The binder covers a patch of its target, a nuclease, made up of a strand near the end of the chain, the loops on either side, and a nearby loop bearing a valine and a phenylalanine. The binder is a nanobody, numbered sequentially rather than by an antibody scheme. All structures and outcomes here come from computation, not measurement.

Target sequence: MGTLIDTTDVFGNRITCTHETWMGHISCGHPIMIKNMDAVVDTIQNPEVVYQSSQNPESKVYFKESDTSSYSMYTKVVTRSISNTEGEIVSAWPQKVIKGGIGDEIYHKQD

Starting nanobody: QVQLQESGGGLVQPGGSLRLSCAASGTNFRVYAFGWYRQAPGKERELVASITARRTTKYAESVEGRFTISRDNVKNTLYLQMNSLKPEDTAMYYCRDIATNSWGQGTQVTVSS

Modelled complex:
């Protein structure tokens, strides 16, 4: 199984996404994401806010608003920890608002 | 490497006050959430208070109204003001960088008559 995304998040942790997850889960569930791998990577590297997941304590939820839309649209990326320094992307999709499965805020960019 | 150094613990009588400090380095303090946790002998470590980058706070029910968490983003220091201390507050108190899941060594608070 190949790795399609291998990047570093805002915390300095290695974040990966397998070919199987990208093609089989993210792109099938949200076909618009086929064209938006760069937005997913950017959201991991440069999020506006990150929450701990309210559903899974091992998971983080990253949000970043799109630069290319006059219509407010966020890229939402969910990761799961593999270790203290490594995680994997498990889902991603666009959303109009920041909500869904989010718990406590753990990071917010400077205003 | 994240380094968190707690100070300000000690022995205090019931009803007394203490102020804990946590000096943080090697972390992006201004943009991360931080918290104070405590662990009494034979018990699990528990959240006492947390504070987000935007200064939204959360407190354990047992300390609400008595403890105040704050942060100084110039000095990269997290504080816990503990008032009206009770023997039940006796514990090792730990600073945590929530974003990186990093912990300090702890500072002992003992409330005893």
């Amino acid at each position: 199984m190949g790795t399609l995304i291998d990047t570093t998040d805002v915390f300095g942790n290695r974040i990966t996404c397998t070919h199987e997850t990208w093609m089989g889960h993210i792109s099938c569930g949200h076909p618009i994401m086929i064209k938006n791998m760069d937005a997913v990577v950017d959201t991991i590297q440069n999020p506006e806010v990150v929450y701990q997941s309210s559903q899974n304590p091992e998971s983080k939820v990253y949000f970043k608003e799109s630069d290319t839309s006059s219509y407010s649209m966020y890229t939402k990326v969910v990761t799961r920890s593999i270790s203290n320094t490594e995680g994997e992307i498990v889902s991603a999709w666009p959303q109009k608002v920041i909500k869904g499965g989010i718990g406590d805020e753990i990071y917010h960019k400077q205003d | 490497q994240v380094q968190l150094q707690e100070s300000g613990g000690g022995l205090v009588q019931p009803g007394g006050s203490l102020r804990l400090s946590c000096a943080a380095s090697g972390t992006n303090f201004r943009v991360y959430a931080f918290g104070w946790y405590r662990q009494a002998p034979g018990k699990e470590r528990e959240l006492v208070a947390s504070i987000t980058a935007r200064r939204t706070t959360k407190y354990a029910e047992s300390v609400e109204g008595r403890f105040t968490i704050s942060r100084d983003n110039v000095k990269n220091t997290l504080y816990l003001q503990m008032n009206s201390l009770k023997p039940e507050d006796t514990a090792m108190y730990y600073c945590r960088d929530i974003a990186t899941n990093s912990w300090g060594q702890g500072t002992q608070v003992t409330v005893s008559s």

Each candidate carries swaps in the binder and is compared with the incumbent, the best design so far, which at first is the starting nanobody.

Problem: Does Thr52His + Lys58Tyr make this binder stickier to the target?

Solution: No, it is predicted to be far less sticky. In the incumbent's CDR2, Thr52 rests against the target's Glu105 and Lys58 forms a salt bridge with its Asp104. The candidate cannot be placed reliably. Tyrosine lacks the charge for that bridge, though either swap could be responsible.

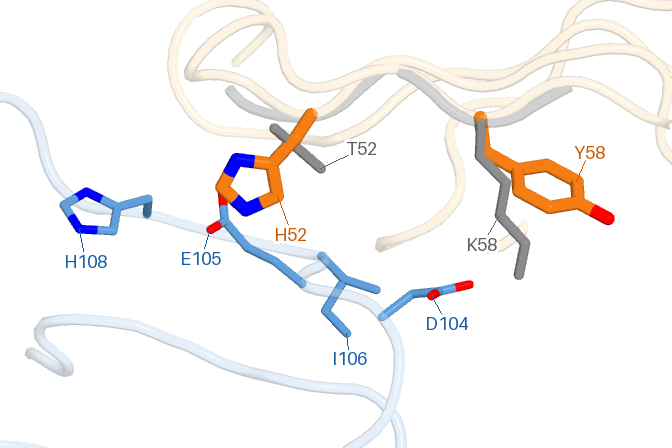
Thr52His + Lys58Tyr laid onto the earlier pose near Asp104 and Glu105, with old side chains gray, new ones orange and target residues blue. The close-ups each come from a single predicted structure, whose polar contacts are dashed; the text follows the consensus of the predictions, so the two can differ.

Problem: What is the net effect on binding of Ala53Thr + Ala99Trp?

Solution: A large predicted loss. Ala53 in CDR2 grazes the target's Glu105 and His108, while Ala99 in CDR3 sits against its Phe11. Both swaps add bulk, so crowding is plausible, but no trustworthy pose emerges to show it.

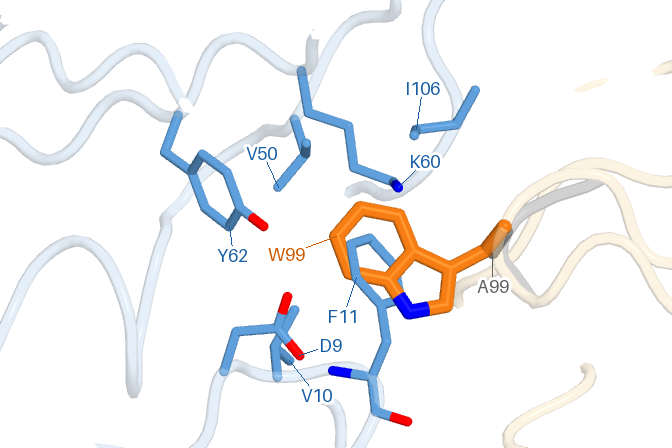
Ala99Trp laid onto the earlier pose near the target's Phe11, Lys60 and Ile106.

Problem: Does Tyr32Val + Arg54Tyr hurt binding?

Solution: Yes, badly, according to the prediction. Tyr32 in CDR1 lies against the target's Phe11 and Tyr107, and Arg54 in CDR2 against its His108. The candidate's position is uncertain. It gives up both a ring among aromatic neighbours and a flexible, charged side chain, and either might matter.

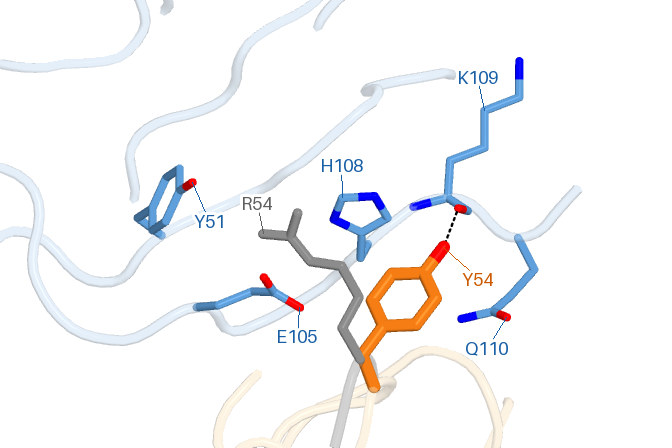
Arg54Tyr near the target's Glu105 and His108.

Problem: Imagine a binder that differs from the incumbent only by Tyr32Arg. How would its affinity compare?

Solution: Its predicted affinity is lower. Arg32 still meets the target's Phe11 but loses Tyr107. New contacts, from the binder's Arg30 to the target's Gln110 and from its Ala99 to the target's Ile106, do not compensate. A ring probably fits this aromatic site better than a charged chain.

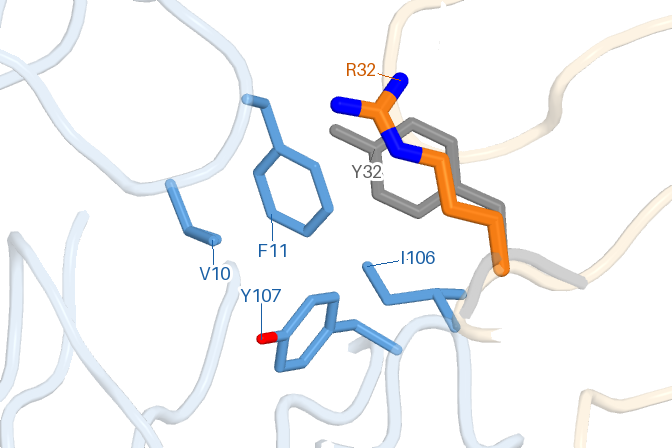
Tyr32Arg near the target's Phe11 and Tyr107.

Problem: Could you please tell me whether Arg30Ser + Arg54Tyr loses or gains affinity?

Solution: It is expected to lose a great deal. Arg30 in CDR1 only brushes the target's Gln110, while Arg54 leans on its His108. With both positive charges gone, no dependable pose is found. Arg54Tyr is shared with an earlier heavy loss, making it a suspect without isolating it.

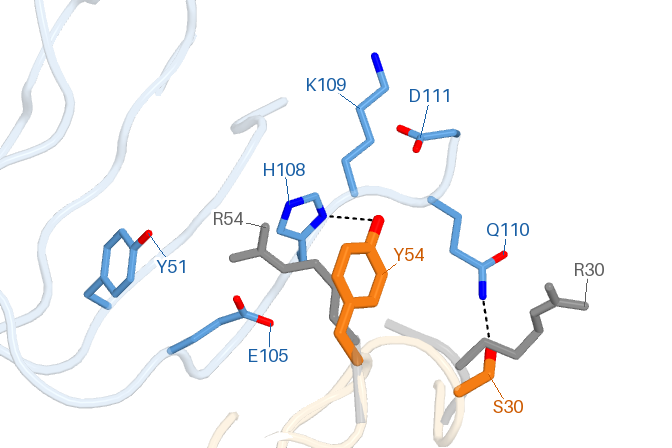
Arg30Ser + Arg54Tyr near the target's Glu105, His108 and Gln110.

Problem: Is Arg54His + Ile98Val a weaker or stronger partner for the target?

Solution: Much weaker, as modelled. The swaps shorten the side chain lying on the target's His108 and the CDR3 side chain touching its Ile106. Lost reach could explain this, but the candidate's pose is too doubtful to say.

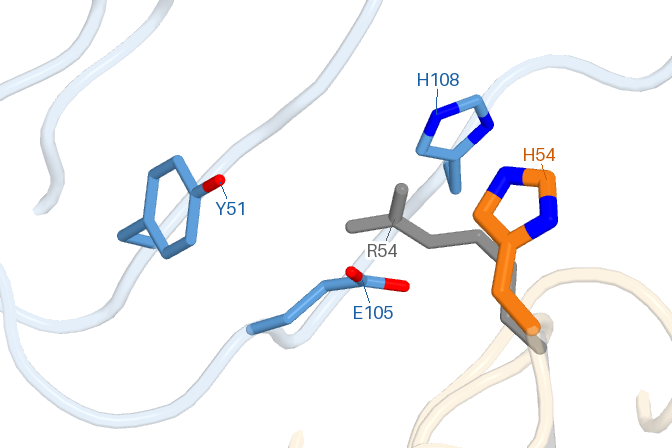
Arg54His near the target's Tyr51, Glu105 and His108.

Problem: Does Arg30Gln + Ala99Val make the binder stickier?

Solution: No, far less sticky in the model. Gln30 removes a charge near the target's Gln110, and Val99 puts a branched side chain where alanine meets the target's Phe11. No credible complex results. Space at 99 may be tight, though Gln30 could also contribute.

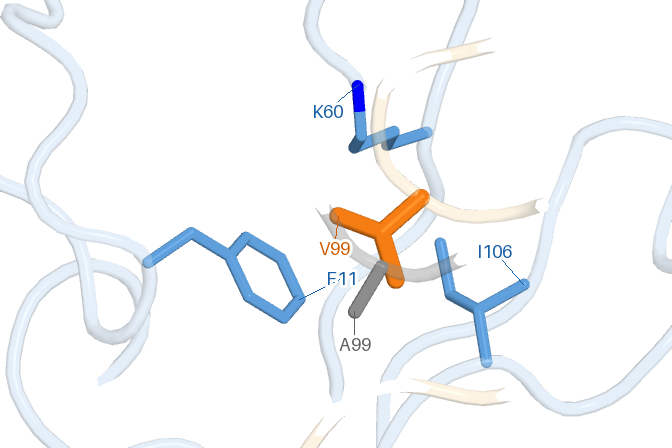
Ala99Val near the target's Phe11, Lys60 and Ile106.

Problem: What is the net effect of altering the incumbent by Arg54Met?

Solution: Essentially none is predicted, and the incumbent stays. Met54 lies against the target's His108 as arginine does. The binder's Ala53 gains a backbone hydrogen bond to the target's Glu105, while its Ile98 loses touch with Ile106 on the target. Length and flexibility seem to count for more than charge at 54.

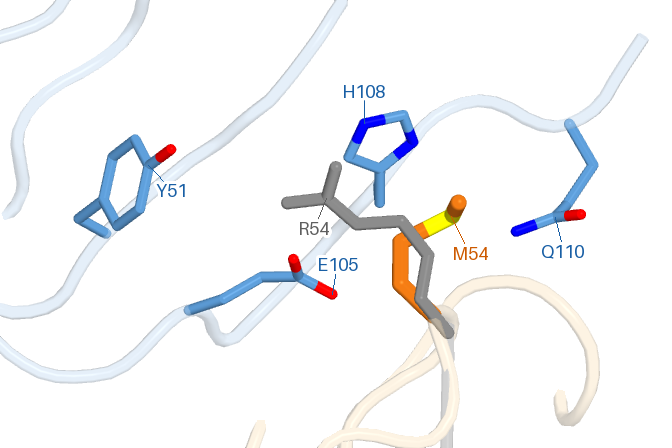
Arg54Met near the target's Glu105 and His108.

Problem: Does Lys58Asn hurt binding?

Solution: Yes, the computed binding falls sharply. Lys58 pairs with the target's Asp104, whereas asparagine is shorter and neutral, and the candidate finds no convincing placement. Since this swap comes alone, it suggests that the salt bridge is an important anchor.

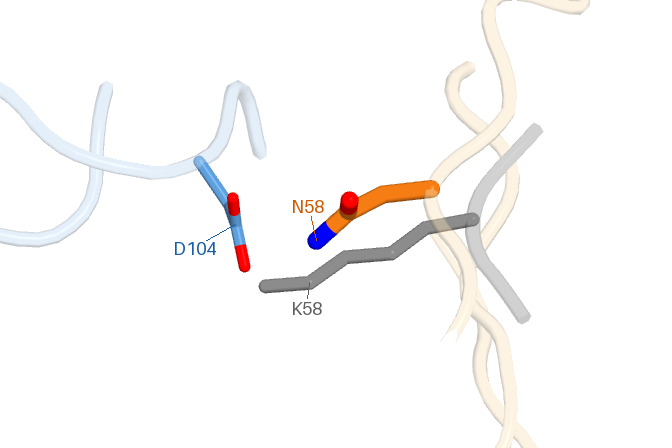
Lys58Asn near the target's Asp104.

Problem: Imagine the incumbent with Val31Leu + Thr52Ile. How would its affinity compare?

Solution: Far lower, by prediction. Val31 in CDR1 touches the target's Tyr107 and Gln110, and its backbone hydrogen-bonds to the backbone of the target's His108. Thr52 adjoins the target's acidic Glu105. Larger greasy side chains may suit these partly polar surroundings poorly, but the pose is unresolved and the swaps cannot be separated.

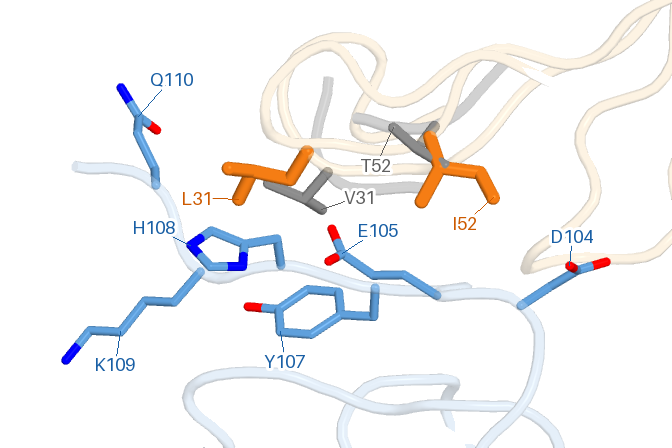
Val31Leu + Thr52Ile near the target's Glu105, Tyr107, His108 and Gln110.

Problem: Would you kindly say whether Tyr32Ile + Ala33Phe loses or gains affinity?

Solution: It loses heavily in the prediction. Ala33 in CDR1 nestles against the target's Ile106, with a hydrogen bond joining their backbones. Phenylalanine might force them apart, while Ile32 removes the ring beside the target's Phe11 and Tyr107. There is no reliable structure to test either idea.

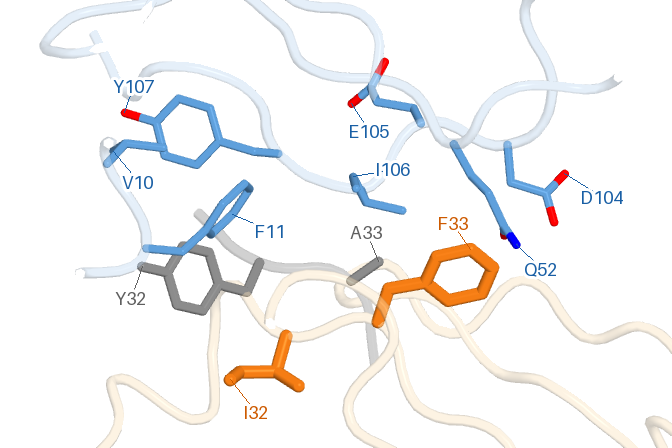
Tyr32Ile + Ala33Phe near the target's Phe11, Ile106 and Tyr107.

Problem: Is Ala53Leu a weaker or stronger partner?

Solution: Much weaker, the model indicates. Ala53 makes only glancing contact with the target's Glu105 and His108, yet with leucine the binder cannot be positioned with any certainty. Light contact need not mean spare room, and this site probably needs a small residue.

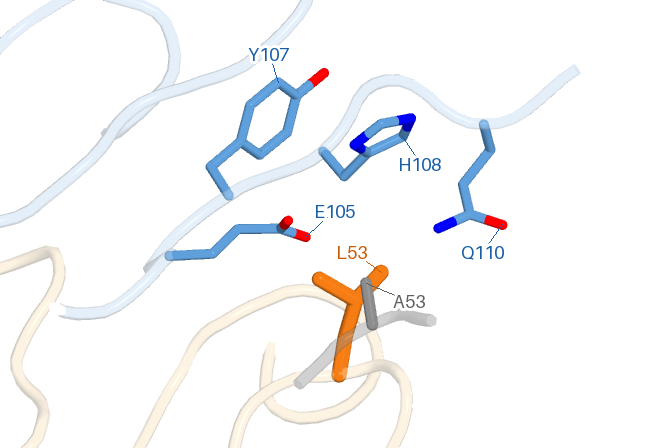
Ala53Leu near the target's Glu105, Tyr107 and His108.

Problem: Does Arg30Lys + Ala99Gly make the binder stickier?

Solution: Yes, it is predicted to be stickier, and it becomes the incumbent. Lys30 settles against the target's Gln110, which arginine only skims. Gly99 gives up alanine's firm contact with the target's Phe11 and just grazes that residue and Ile106. A better fit at 30, relief of crowding at 99, or both could account for the gain.

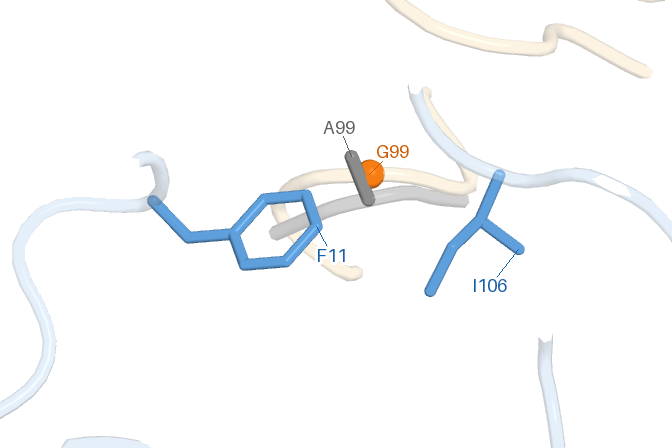
Ala99Gly near the target's Phe11 and Ile106.

Problem: What is the net effect of Tyr32Trp?

Solution: A large loss in computed binding. In the new incumbent, Tyr32 hydrogen-bonds to the backbone of the target's Val10 as well as touching its Phe11 and Tyr107. Tryptophan is bulkier and has no hydroxyl, and it yields no settled pose. Being aromatic is apparently not enough here.

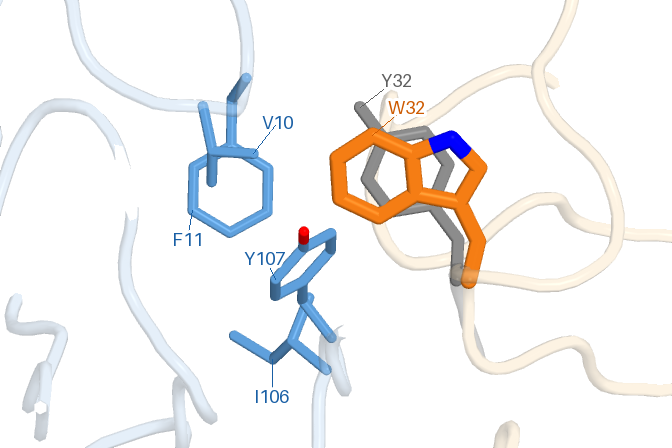
Tyr32Trp near the target's Val10, Phe11 and Tyr107.

Problem: Does Val31Asn hurt binding?

Solution: No, it is predicted to help, and it joins the incumbent. Asn31 keeps valine's contacts with the target's Tyr107 and Gln110 and the backbone bond to its His108. It also adds a hydrogen bond to the backbone of the target's Gln110. Valine's side chain cannot make that bond, which probably explains the gain.

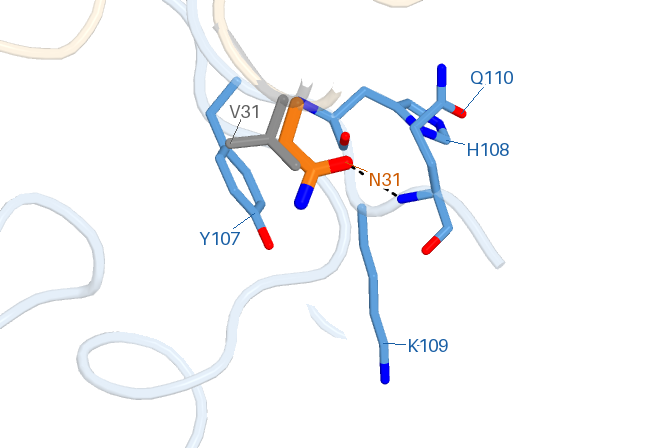
Val31Asn near the target's Tyr107, His108 and Gln110.

Problem: Imagine the incumbent with Asn31Tyr + Tyr32Phe. How would its affinity compare?

Solution: Its modelled affinity is lower. Tyr31 adds contact with the target's Lys109 but drops the hydrogen bond to its Gln110 backbone. Phe32 stays against the target's Phe11 and Tyr107 but cannot bond to its Val10 backbone. Extra surface contact seems not to make up for the lost polar links, though their separate worth is unknown.

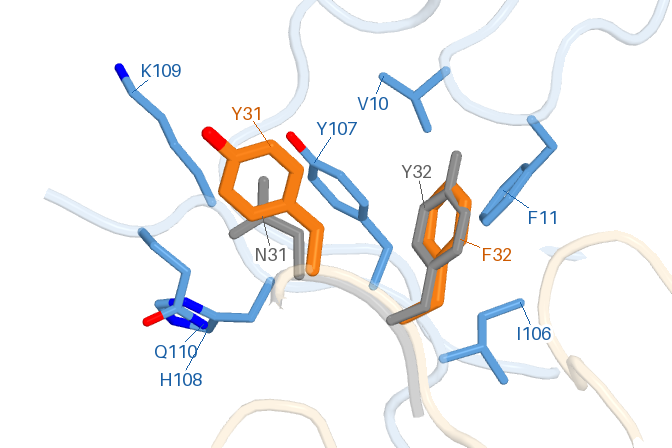
Asn31Tyr + Tyr32Phe near the target's Val10, Phe11, Tyr107, Lys109 and Gln110.

Problem: Could you tell me, please, whether Phe34Met + Arg55Gly loses or gains affinity?

Solution: It gains predicted affinity, and both swaps are carried forward. Neither position, 34 in CDR1 or 55 in CDR2, holds a lasting target contact before or after. Elsewhere, Lys30 gains a hydrogen bond to the backbone of the target's Asp111, and Tyr32 closes on its Val10. Asn31 shifts its packing from the target's Gln110 to Lys109, and Ile98 leaves the target's Ile106. The effect looks indirect, perhaps a resettling of the loops, and neither swap can be singled out.

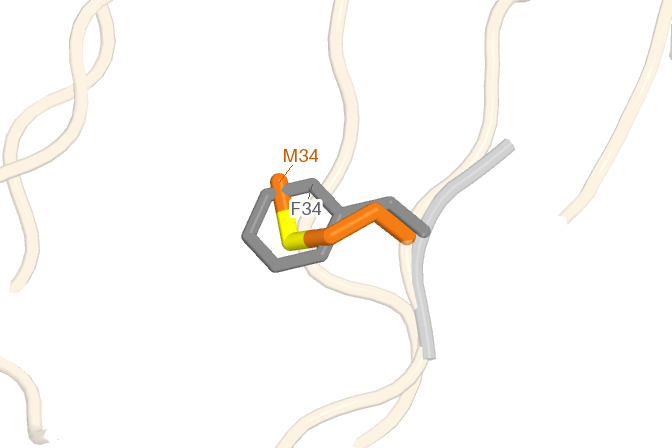
Phe34Met, with no target residue close enough to be drawn.

Problem: Is Asn31Ser + Tyr32Ser a weaker or stronger partner?

Solution: Weaker, as computed. Ser31 still hydrogen-bonds to the backbone of the target's His108 and Gln110, but loses packing with His108 and Lys109. Ser32 abandons the target's Val10, Phe11 and Tyr107 and merely skims its Ile106. The binder's Ile98 returns to Ile106, while its Ala53 loses contact with the target's His108 and a backbone bond to its Gln110. Together the serines probably fill too little of the site.

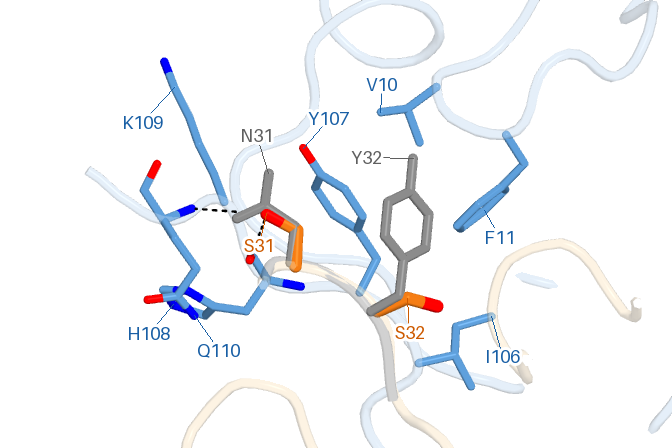
Asn31Ser + Tyr32Ser near the target's Val10, Phe11, Tyr107 and His108.

Problem: Does Tyr32Ser + Gly99Gln make the binder stickier?

Solution: No, it is expected to be far less sticky, and its placement is unclear. Ser32 removes the ring that meets the target's Val10, Phe11 and Tyr107. Gln99 adds a long side chain where glycine lightly touches the target's Phe11, Lys60 and Ile106. Ser32 retains a pose when paired with Ser31, so crowding at 99 may add to the damage.

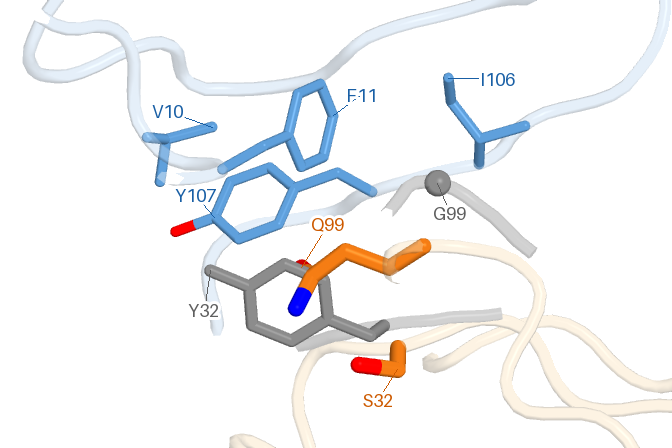
Tyr32Ser + Gly99Gln near the target's Val10, Phe11, Ile106 and Tyr107.

The best design overall carries Arg30Lys + Val31Asn + Phe34Met + Arg55Gly + Ala99Gly. It is predicted to bind far better than the starting nanobody, and its interface is modelled with confidence.

Final nanobody: QVQLQESGGGLVQPGGSLRLSCAASGTNFKNYAMGWYRQAPGKERELVASITARGTTKYAESVEGRFTISRDNVKNTLYLQMNSLKPEDTAMYYCRDIGTNSWGQGTQVTVSS

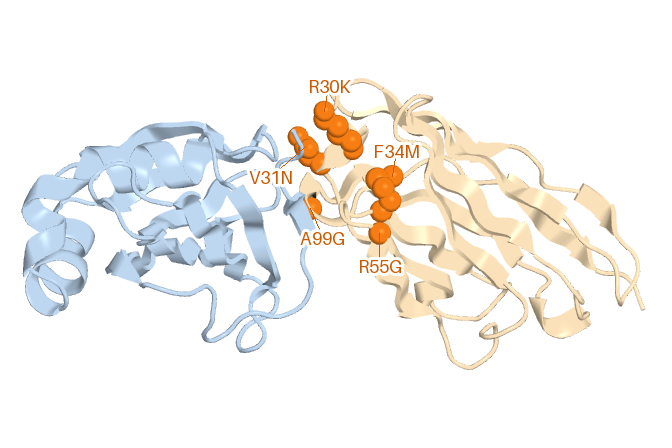
The whole final complex, with the target pale blue, the binder pale orange and the side chains that differ from the start as orange spheres.

The predictions favor a binder whose CDR1 runs along the target's strand, with backbone hydrogen bonds from binder positions 33 and 31 to the target's Ile106 and His108. They favor asparagine at 31, which also bonds to the target's Gln110 backbone, and tyrosine at 32, which touches the target's Val10, Phe11 and Tyr107 and bonds to the Val10 backbone. Lysine at 30 reaches the target's Gln110 and Asp111.

In CDR2, they favor lysine at 58 for the target's Asp104, threonine at 52 beside its Glu105, and alanine at 53. Position 54 seems to need a long, flexible side chain against the target's His108. Arginine there also forms a salt bridge with Glu105 in the final design, although methionine does about as well in the starting one. Met34 and Gly55 are favored as a pair, and in CDR3, Thr100 rests against the target's Phe11.

The clearest things to avoid in the binder are replacing Lys58 or Tyr32 and enlarging Ala53. On the less direct evidence of paired swaps, the predictions also favor keeping positions 33 and 99 small and keeping rings out of position 54.